Designing a minibinder for the La domain of Cryptococcus LHP1

How does one small protein cover a surface that is partly oily and partly polar? Hydrocarbon side chains gain from being hidden from water, but acids, amides and hydroxyls pay for burial unless they find new hydrogen-bond partners. Both kinds lie side by side at our site on the HTH La-type RNA-binding domain of LHP1, from Cryptococcus neoformans var. grubii serotype A. All structures and binding effects here are computed, and none has been measured.

The target sequence: VPNLDPLRFYVLGQVEYYFSMQNLAMDFFLRQQMDSEGWIDIAMIASFNRIKSLTPETSIVRECMILSNYLEVREDKVRLSGAESHRWVLP

The starting minibinder, 77 residues long: SGKSEEEEFKEADKELDKLIEKLSKSKDEETREFAKQIKRLKPFAQFPPLLNTLISIIKDFLKEKAASGSSEEGESN

Structure prediction before any mutation:
Amino acid sequence: VPNLDPLRFYVLGQVEYYFSMQNLAMDFFLRQQMDSEGWIDIAMIASFNRIKSLTPETSIVRECMILSNYLEVREDKVRLSGAESHRWVLP
Amino acid sequence: SGKSEEEEFKEADKELDKLIEKLSKSKDEETREFAKQIKRLKPFAQFPPLLNTLISIIKDFLKEKAASGSSEEGESN
């Protein structure tokens, strides 16, 4: 059973919002942080004020990202999973 | 044409409510406790992706329960 508590749920929701089509269409700063394969440093995401206000611990942010069906985590990086992984990478 | 975010929210909300009710009526104590945890989180789900994530978590839980508590006629061994 996943570890479900309000803090982790809020972190998960905020992170999934950042990677939503609604946000990515307009969030060029986030897209600029993507490498050519779509990866972003988790620490970069964890440094956002909205996330920091929820937790100072990058490890908690990482744990929350792993719960998402929409995100893929590898070591200290995160990206959209599957076919969407390269969609928002800037040329 | 395409579905609005409000319509997506309502559809996911309805599906989630059905799943929560099903879990809450289970004879299995672990399943009922899981339903309580989901109920505590549901008010915080403010948009469709969060609702869909809860739905996915429930479906994964049910999949794990079926695999471990296999029916006596099914995949059990």

At each step a script mutates the working design, meaning the best binder so far. The starting design has no reliable placement on the target, so we begin without contacts to inspect.

Take R40F and F44W in the binder's second helix, with L54Y in its third. Are these aromatic substitutions tolerated without loss of predicted affinity? Yes, but only in that the variant fares as poorly as the start. It has no dependable pose either, and we leave it behind.

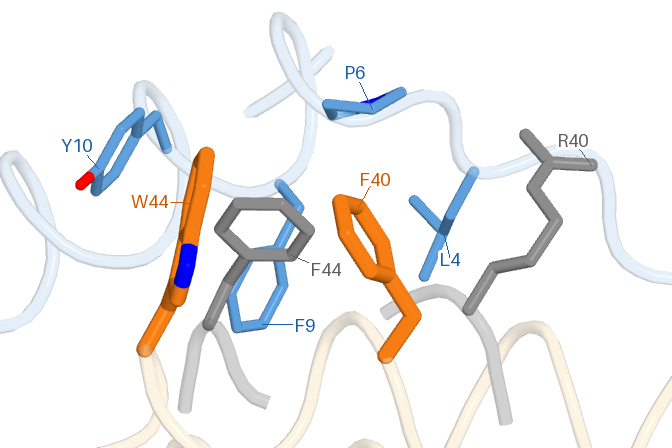
Binder mutations F44W and R40F near target Leu4, Pro6, Phe9 and Tyr10, with old side chains gray, new ones orange and target residues blue. These views use one predicted model apiece and draw its polar contacts as dashes; some don't hold up in repeat predictions, and the text doesn't count them.

Now try Q37I in helix 2, with N52I and I57V in helix 3. Is this a stronger predicted binder than the start, or a weaker one? Neither; it does equally poorly. Exchanging two amides for hydrocarbon and trimming an isoleucine leaves the placement unresolved.

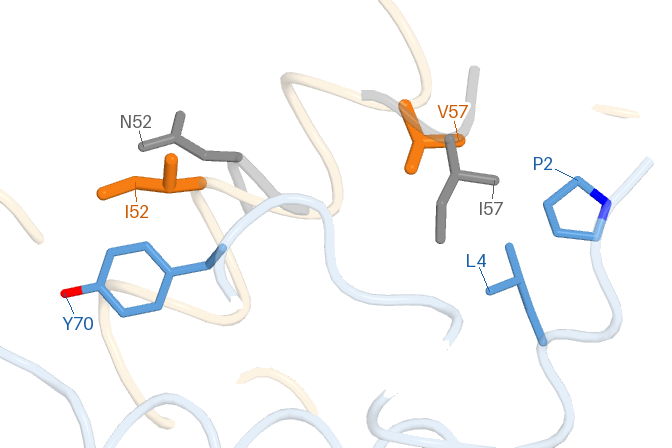
Binder mutations I57V and N52I near target Pro2, Leu4 and Tyr70.

L41W enlarges a side chain in helix 2, while S56G removes one from helix 3. Does the pair weaken modeled binding? No, it looks just as poor as before. There is still no trustworthy interface, and the start remains our working design.

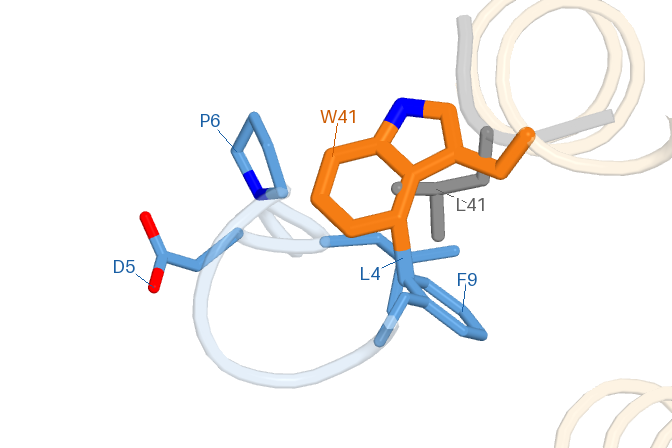
Binder mutation L41W near target Leu4, Asp5, Pro6 and Phe9.

P49Q and L50T put polar residues at the beginning of helix 3. Are they tolerated without loss of predicted affinity? Yes, and it even improves, so both are carried forward. A definite pose emerges: binder Gln49 rests on target Tyr70, while binder Thr50 touches target Phe9 and hydrogen-bonds to target Glu16 through both backbone and side chain. Threonine plausibly suits this boundary, offering a methyl for the ring and a hydroxyl for the acid, although replacing the proline may matter too.

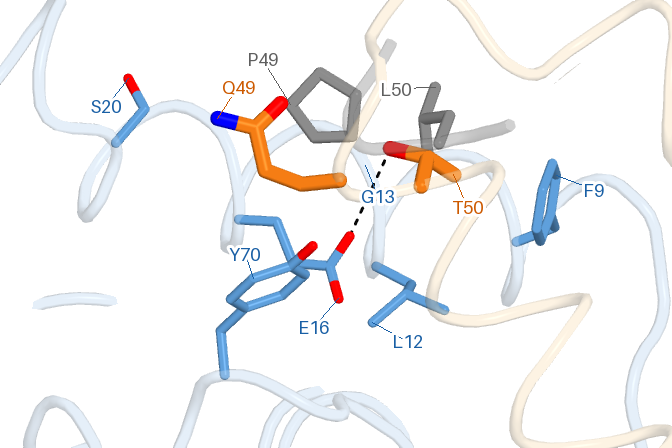
Binder mutations L50T and P49Q near target Phe9, Glu16 and Tyr70.

In helix 2, binder Ala35 has no lasting target contact and Gln37 only grazes target Val1. Do A35G and Q37T make a stronger or a weaker binder in the model? Neither; it binds about equivalently and is set aside. Binder Thr37 brushes target Leu4. Elsewhere binder Phe44 and Thr53 gain packing as Leu41 loses it, changes that may cancel.

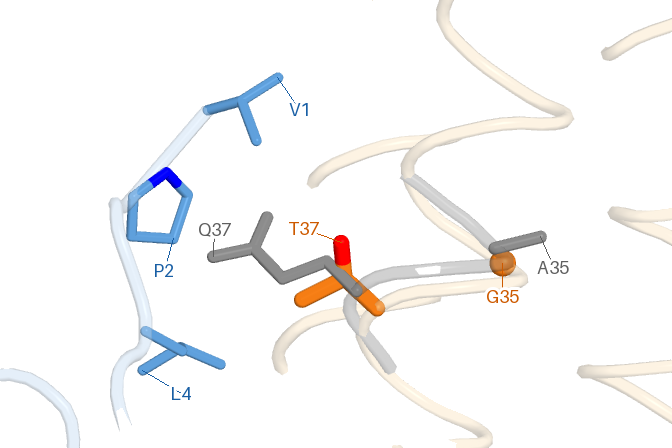
Binder mutations Q37T and A35G near target Val1, Pro2 and Leu4.

Consider F47L, T50A and S70E. Binder Phe47, in the loop before helix 3, lies against target Tyr17; binder Thr50 bridges target Phe9 and Glu16; binder Ser70, far along helix 3, has no steady partner. Do these mutations weaken predicted binding? No, it looks unaffected, and the working design stands. Binder Leu47 still meets Tyr17, and binder Ala50 keeps Phe9 but loses the bonds to Glu16. A new hydrogen bond from binder Gln46 to target Tyr10 may help compensate.

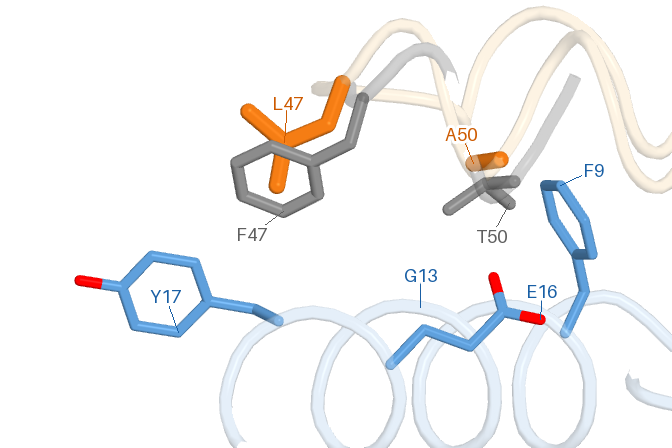
Binder mutations T50A and F47L near target Phe9, Glu16 and Tyr17.

F47M revisits that loop, joined by N52S and T53S in helix 3, where binder Asn52 and Thr53 hydrogen-bond to target Tyr70 and Glu16, respectively. Does predicted affinity survive? Yes, it rises greatly, and we keep all three. Binder Met47 lies against target Glu16 and Tyr17, and binder Ser52 bonds to target Asn69. Binder Ser53 retains Glu16 while reaching target Ser68 and the Asn69 backbone, and binder Ile57 shifts onto target Leu4 and Leu67. Less bulky side chains may let the helix settle closer, though no single mutation can claim the gain.

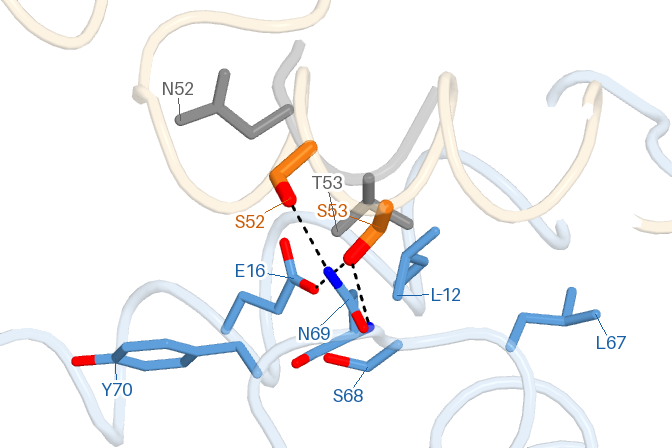
Binder mutations T53S and N52S near target Glu16, Ser68, Asn69 and Tyr70.

Along helix 3, binder Gln49 leans on target Tyr70 and binder Glu64 just reaches target Val1. Which better describes the Q49N and E64Y variant, a stronger predicted binder or a weaker one? A far weaker one, and it is discarded. Its pose becomes uncertain. The shorter amide might lose its reach, or the new ring might fit badly, but we cannot separate the two.

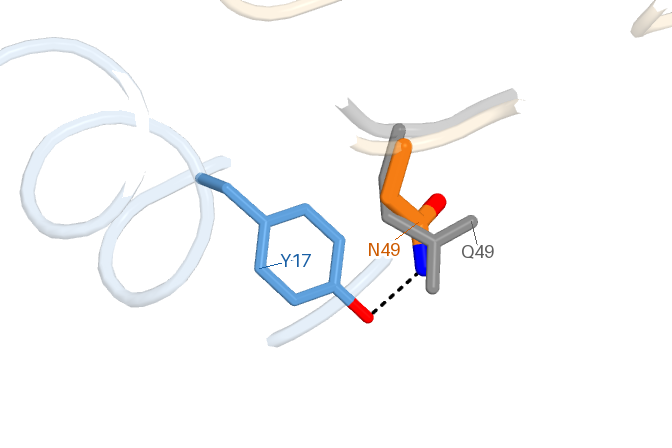
Binder mutation Q49N near target Tyr17, with the earlier binder superimposed on the variant's pose.

Binder Ser52 bonds to target Asn69, and binder Ile57 nestles against target Leu4 and Leu67. Do S52Y and I57M weaken computed binding? Yes, severely, so neither stays. No reliable placement survives, perhaps because tyrosine crowds a close polar contact or methionine fits the leucines less well.

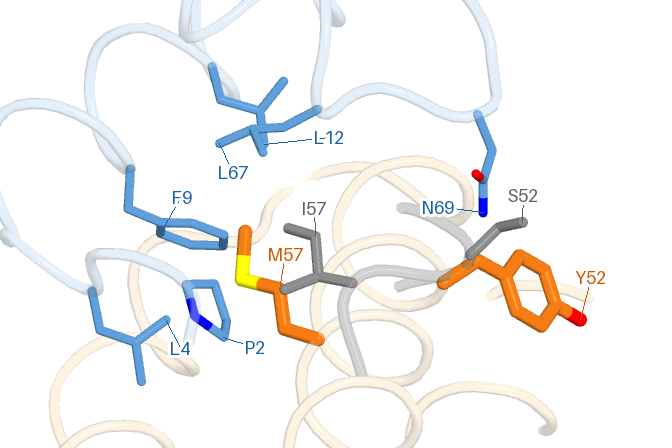
Binder mutations I57M and S52Y near target Leu4, Leu67 and Asn69.

E6A and D13S in helix 1, and T31V in helix 2, alter binder residues with no persistent target contact. Are they tolerated without loss of predicted affinity? Yes, and it improves, so they join the working design. The new residues make no persistent contact either, and the interface does not explain the gain.

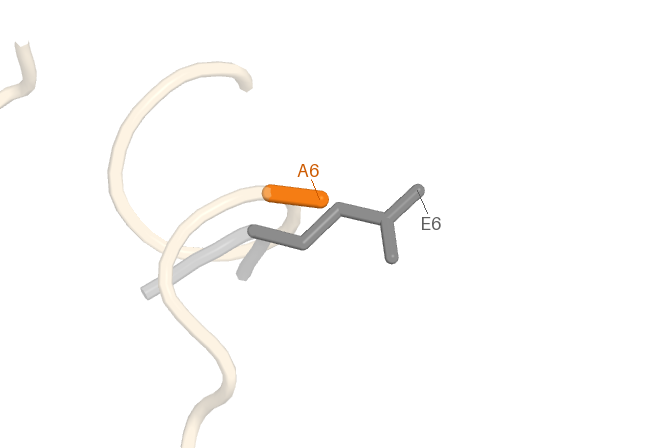
Binder mutation E6A, with no target residue near enough to show.

Binder Gln37 now touches target Leu4 and bonds to its backbone, while binder Gln49 still meets target Tyr70. With Q37Y and Q49L, should we expect a stronger binder or a weaker one? A much weaker one is predicted, and we drop it. Binder Tyr37 bonds to the backbone of target Leu4 and Asp5, and binder Leu49 keeps Tyr70. Yet binder Ser52 loses target Asn69, and binder Ile57 leaves both target leucines. Extra contact along helix 2 seems to come at the expense of helix 3.

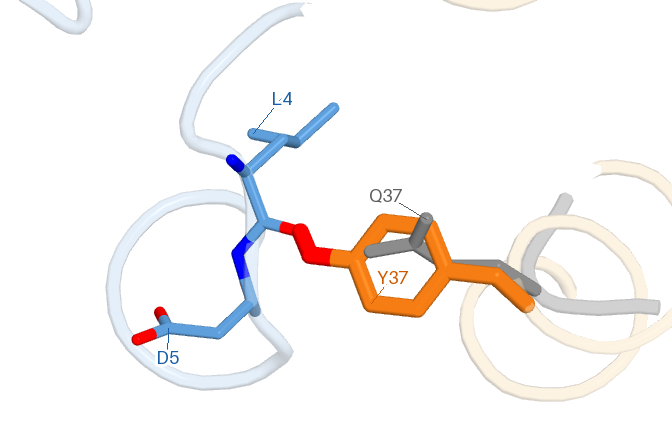
Binder mutation Q37Y near target Leu4 and Asp5.

Binder Phe44 in helix 2 sits on target Phe9, and binder Met47 on target Glu16 and Tyr17. Do F44M and M47L weaken modeled binding? No, they strengthen it, and both are adopted. Binder Leu47 keeps the same partners, while binder Met44 spreads across target Pro6, Phe9 and Tyr10. A flexible chain may follow these rings better than a rigid one, though the leucine could also contribute.

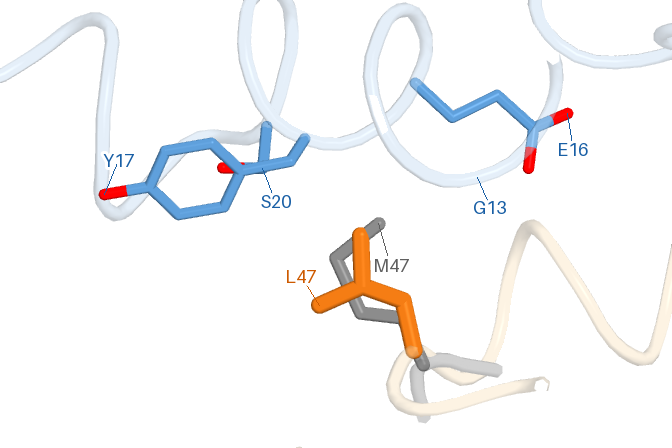
Binder mutation M47L near target Gly13, Glu16, Tyr17 and Ser20.

V31T and L47F restore two starting residues, replacing binder Val31, which has no steady partner, and the Leu47 we just examined. Is predicted affinity preserved? No, it falls sharply, and we keep neither. Binder Phe47 touches target Tyr17 but loses Glu16, and new bonds to target Asn69 elsewhere do not rescue it. The ring may fit less well, but the earlier variant containing F47L showed no gain, and binder Thr31, though still off the interface, could share responsibility.

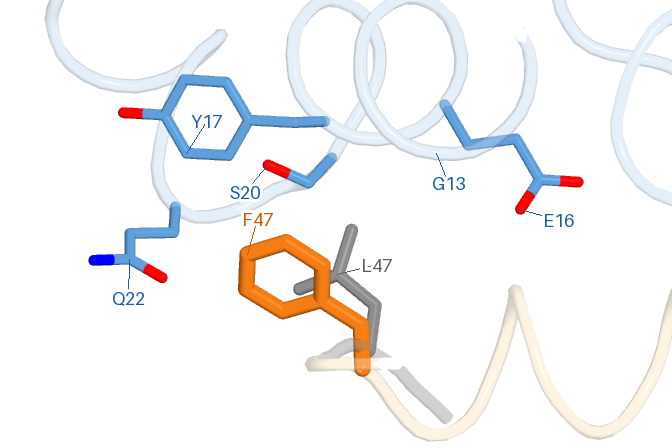
Binder mutation L47F near target Gly13, Glu16 and Tyr17.

Now take L41V, T50F and I57W. Binder Leu41 covers target Leu4, Pro6 and Phe9, binder Thr50 holds target Phe9 and Glu16, and binder Ile57 meets target Leu4 and Leu67. Is the modeled variant a stronger binder or a weaker one? Far weaker, with no credible pose, so it is rejected. Lost hydrogen bonding, crowding by the rings and reduced reach at position 41 are all possible causes.

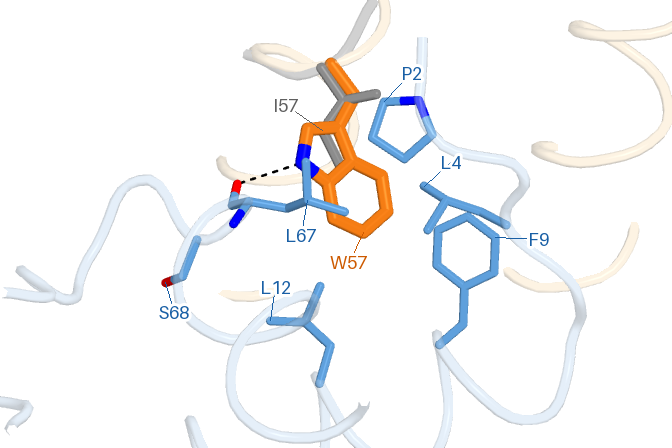
Binder mutation I57W near target Leu4, Phe9, Leu12 and Leu67.

Target Val1 is grazed by binder Glu30 from helix 2 and contacted by binder Phe61 from helix 3. Do E30I and F61W weaken predicted binding? No, it looks about the same, and the working design stays. Binder Ile30 makes no stable contact, while binder Trp61 spans target Val1 and Pro2. This edge apparently has room for a larger ring without rewarding it.

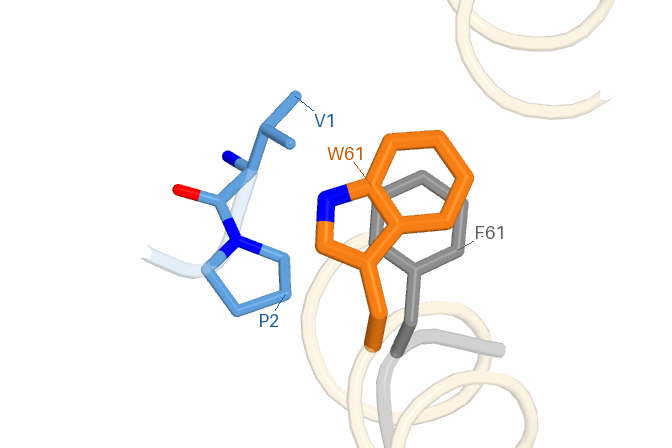
Binder mutation F61W near target Val1 and Pro2.

Binder Leu47 rests on target Glu16 and Tyr17, binder Ser53 bonds to target Glu16 and Asn69, and binder Leu54 touches target Phe9. Are L47R, S53P and L54I tolerated without loss of computed affinity? No, much is lost, along with any dependable pose, and we move on without them. Proline is a natural suspect, since it removes a hydroxyl and strains a helix, but the other mutations may also hurt.

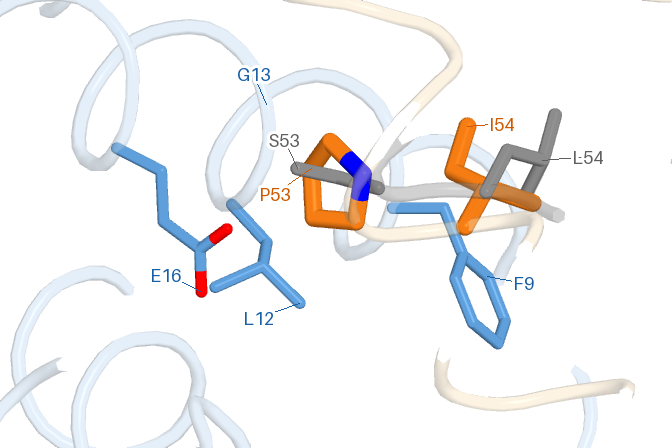
Binder mutations S53P and L54I near target Phe9, Leu12 and Glu16, with the earlier binder superimposed on the variant's pose.

Pair S53T, at that same hydrogen-bonding serine, with F34L in helix 2, where binder Phe34 touches target Val1. Is the prediction stronger binding or weaker? Neither; it is about equivalent, so nothing is adopted. Binder Leu34 moves to target Pro2, and binder Thr53 preserves the bonds to target Glu16 and Asn69. Either small hydroxyl residue seems to serve, suggesting that the earlier large gain did not rest on T53S alone.

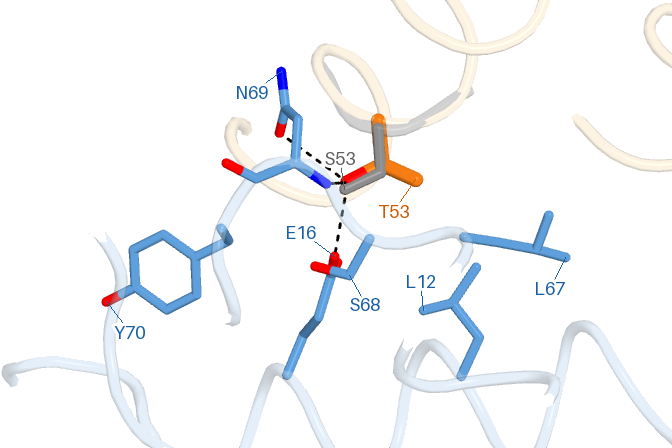
Binder mutation S53T near target Glu16, Ser68 and Asn69.

A45L changes a binder loop alanine lying against target Phe9, and S53N puts an amide between target Glu16 and Asn69. Do they weaken predicted binding? Yes, drastically, and the variant is set aside. With its placement uncertain, we can only infer that one or both positions lack room for a larger side chain.

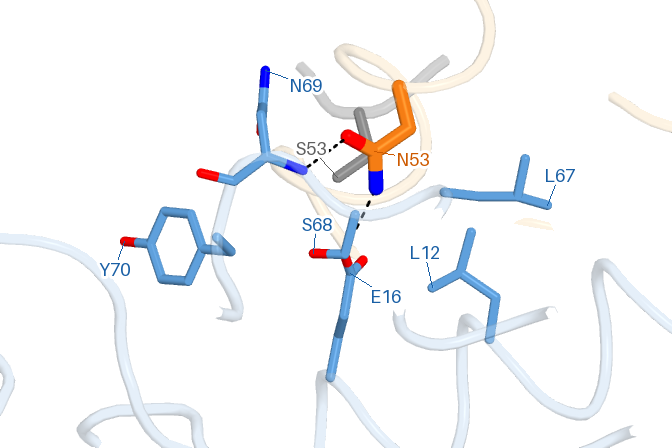
Binder mutation S53N near target Leu12, Glu16 and Asn69.

Binder Gly2, near the chain's beginning, has no regular target partner, while binder Thr50 engages target Phe9 and Glu16. Are G2N and T50A tolerated without loss of predicted affinity? No, it drops steeply, and neither is kept. Binder Asn2 skims target Gln22. Binder Ala50 retains Phe9 and the backbone bond to Glu16, but the side-chain bond disappears, and binder Ser52 and Ser53 each lose a bond to target Asn69. T50A was tolerated earlier in different company, so the hydroxyl's value may depend on its surroundings, and G2N cannot be excluded.

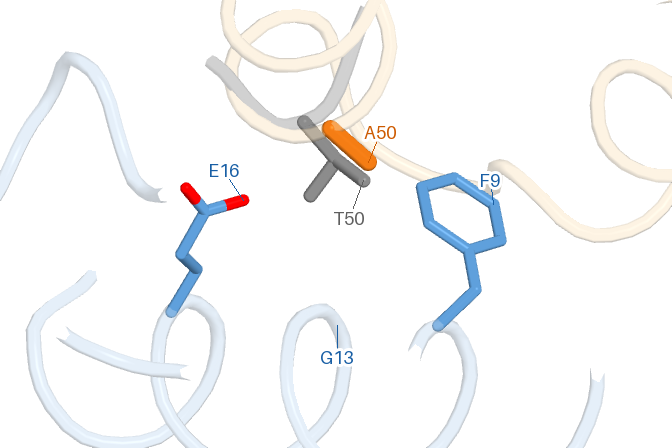
Binder mutation T50A near target Phe9, Gly13 and Glu16.

The best design overall carries E6A, D13S, T31V, F44M, F47L, P49Q, L50T, N52S and T53S. It has a confidently modeled interface and is predicted to bind far better than the start.

Its sequence: SGKSEAEEFKEASKELDKLIEKLSKSKDEEVREFAKQIKRLKPMAQLPQTLSSLISIIKDFLKEKAASGSSEEGESN

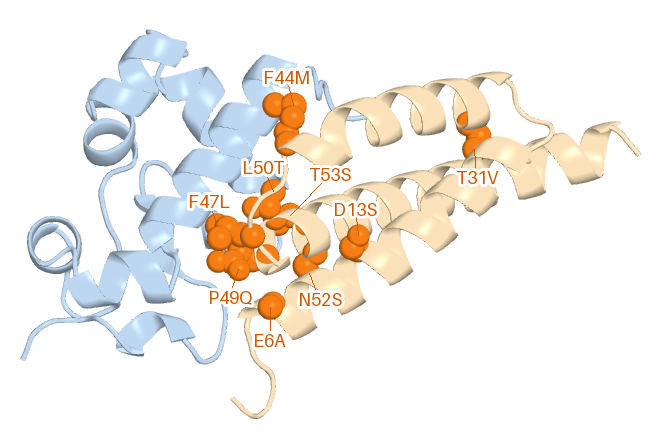
The whole final complex, with the target pale blue, the binder pale orange and side chains that differ from the start as orange spheres.

So what does this target want? The predictions favor moderately sized, nonaromatic side chains over its oily center. Binder Leu41, Met44, Ala45 and Leu54 gather around target Phe9, binder Leu47 covers target Glu16 and Tyr17, and binder Ile57 meets target Leu4 and Leu67. At the edge, binder Phe34 and Phe61 touch target Val1 and appear more replaceable.

For the polar part, the predictions favor small hydroxyl residues: threonine at binder position 50, serine at 52, and serine or threonine at 53, together bonding to target Glu16 and Asn69. Binder Gln37 and Gln49 flank them, on the target's Leu4 backbone and Tyr70 ring.

The predictions argue against large rings at binder positions 50, 52 and 57, proline or asparagine at 53, added bulk at 45, and new contacts that displace helix 3. Each warning comes from mutations made in combination, so treat it as a lead to test.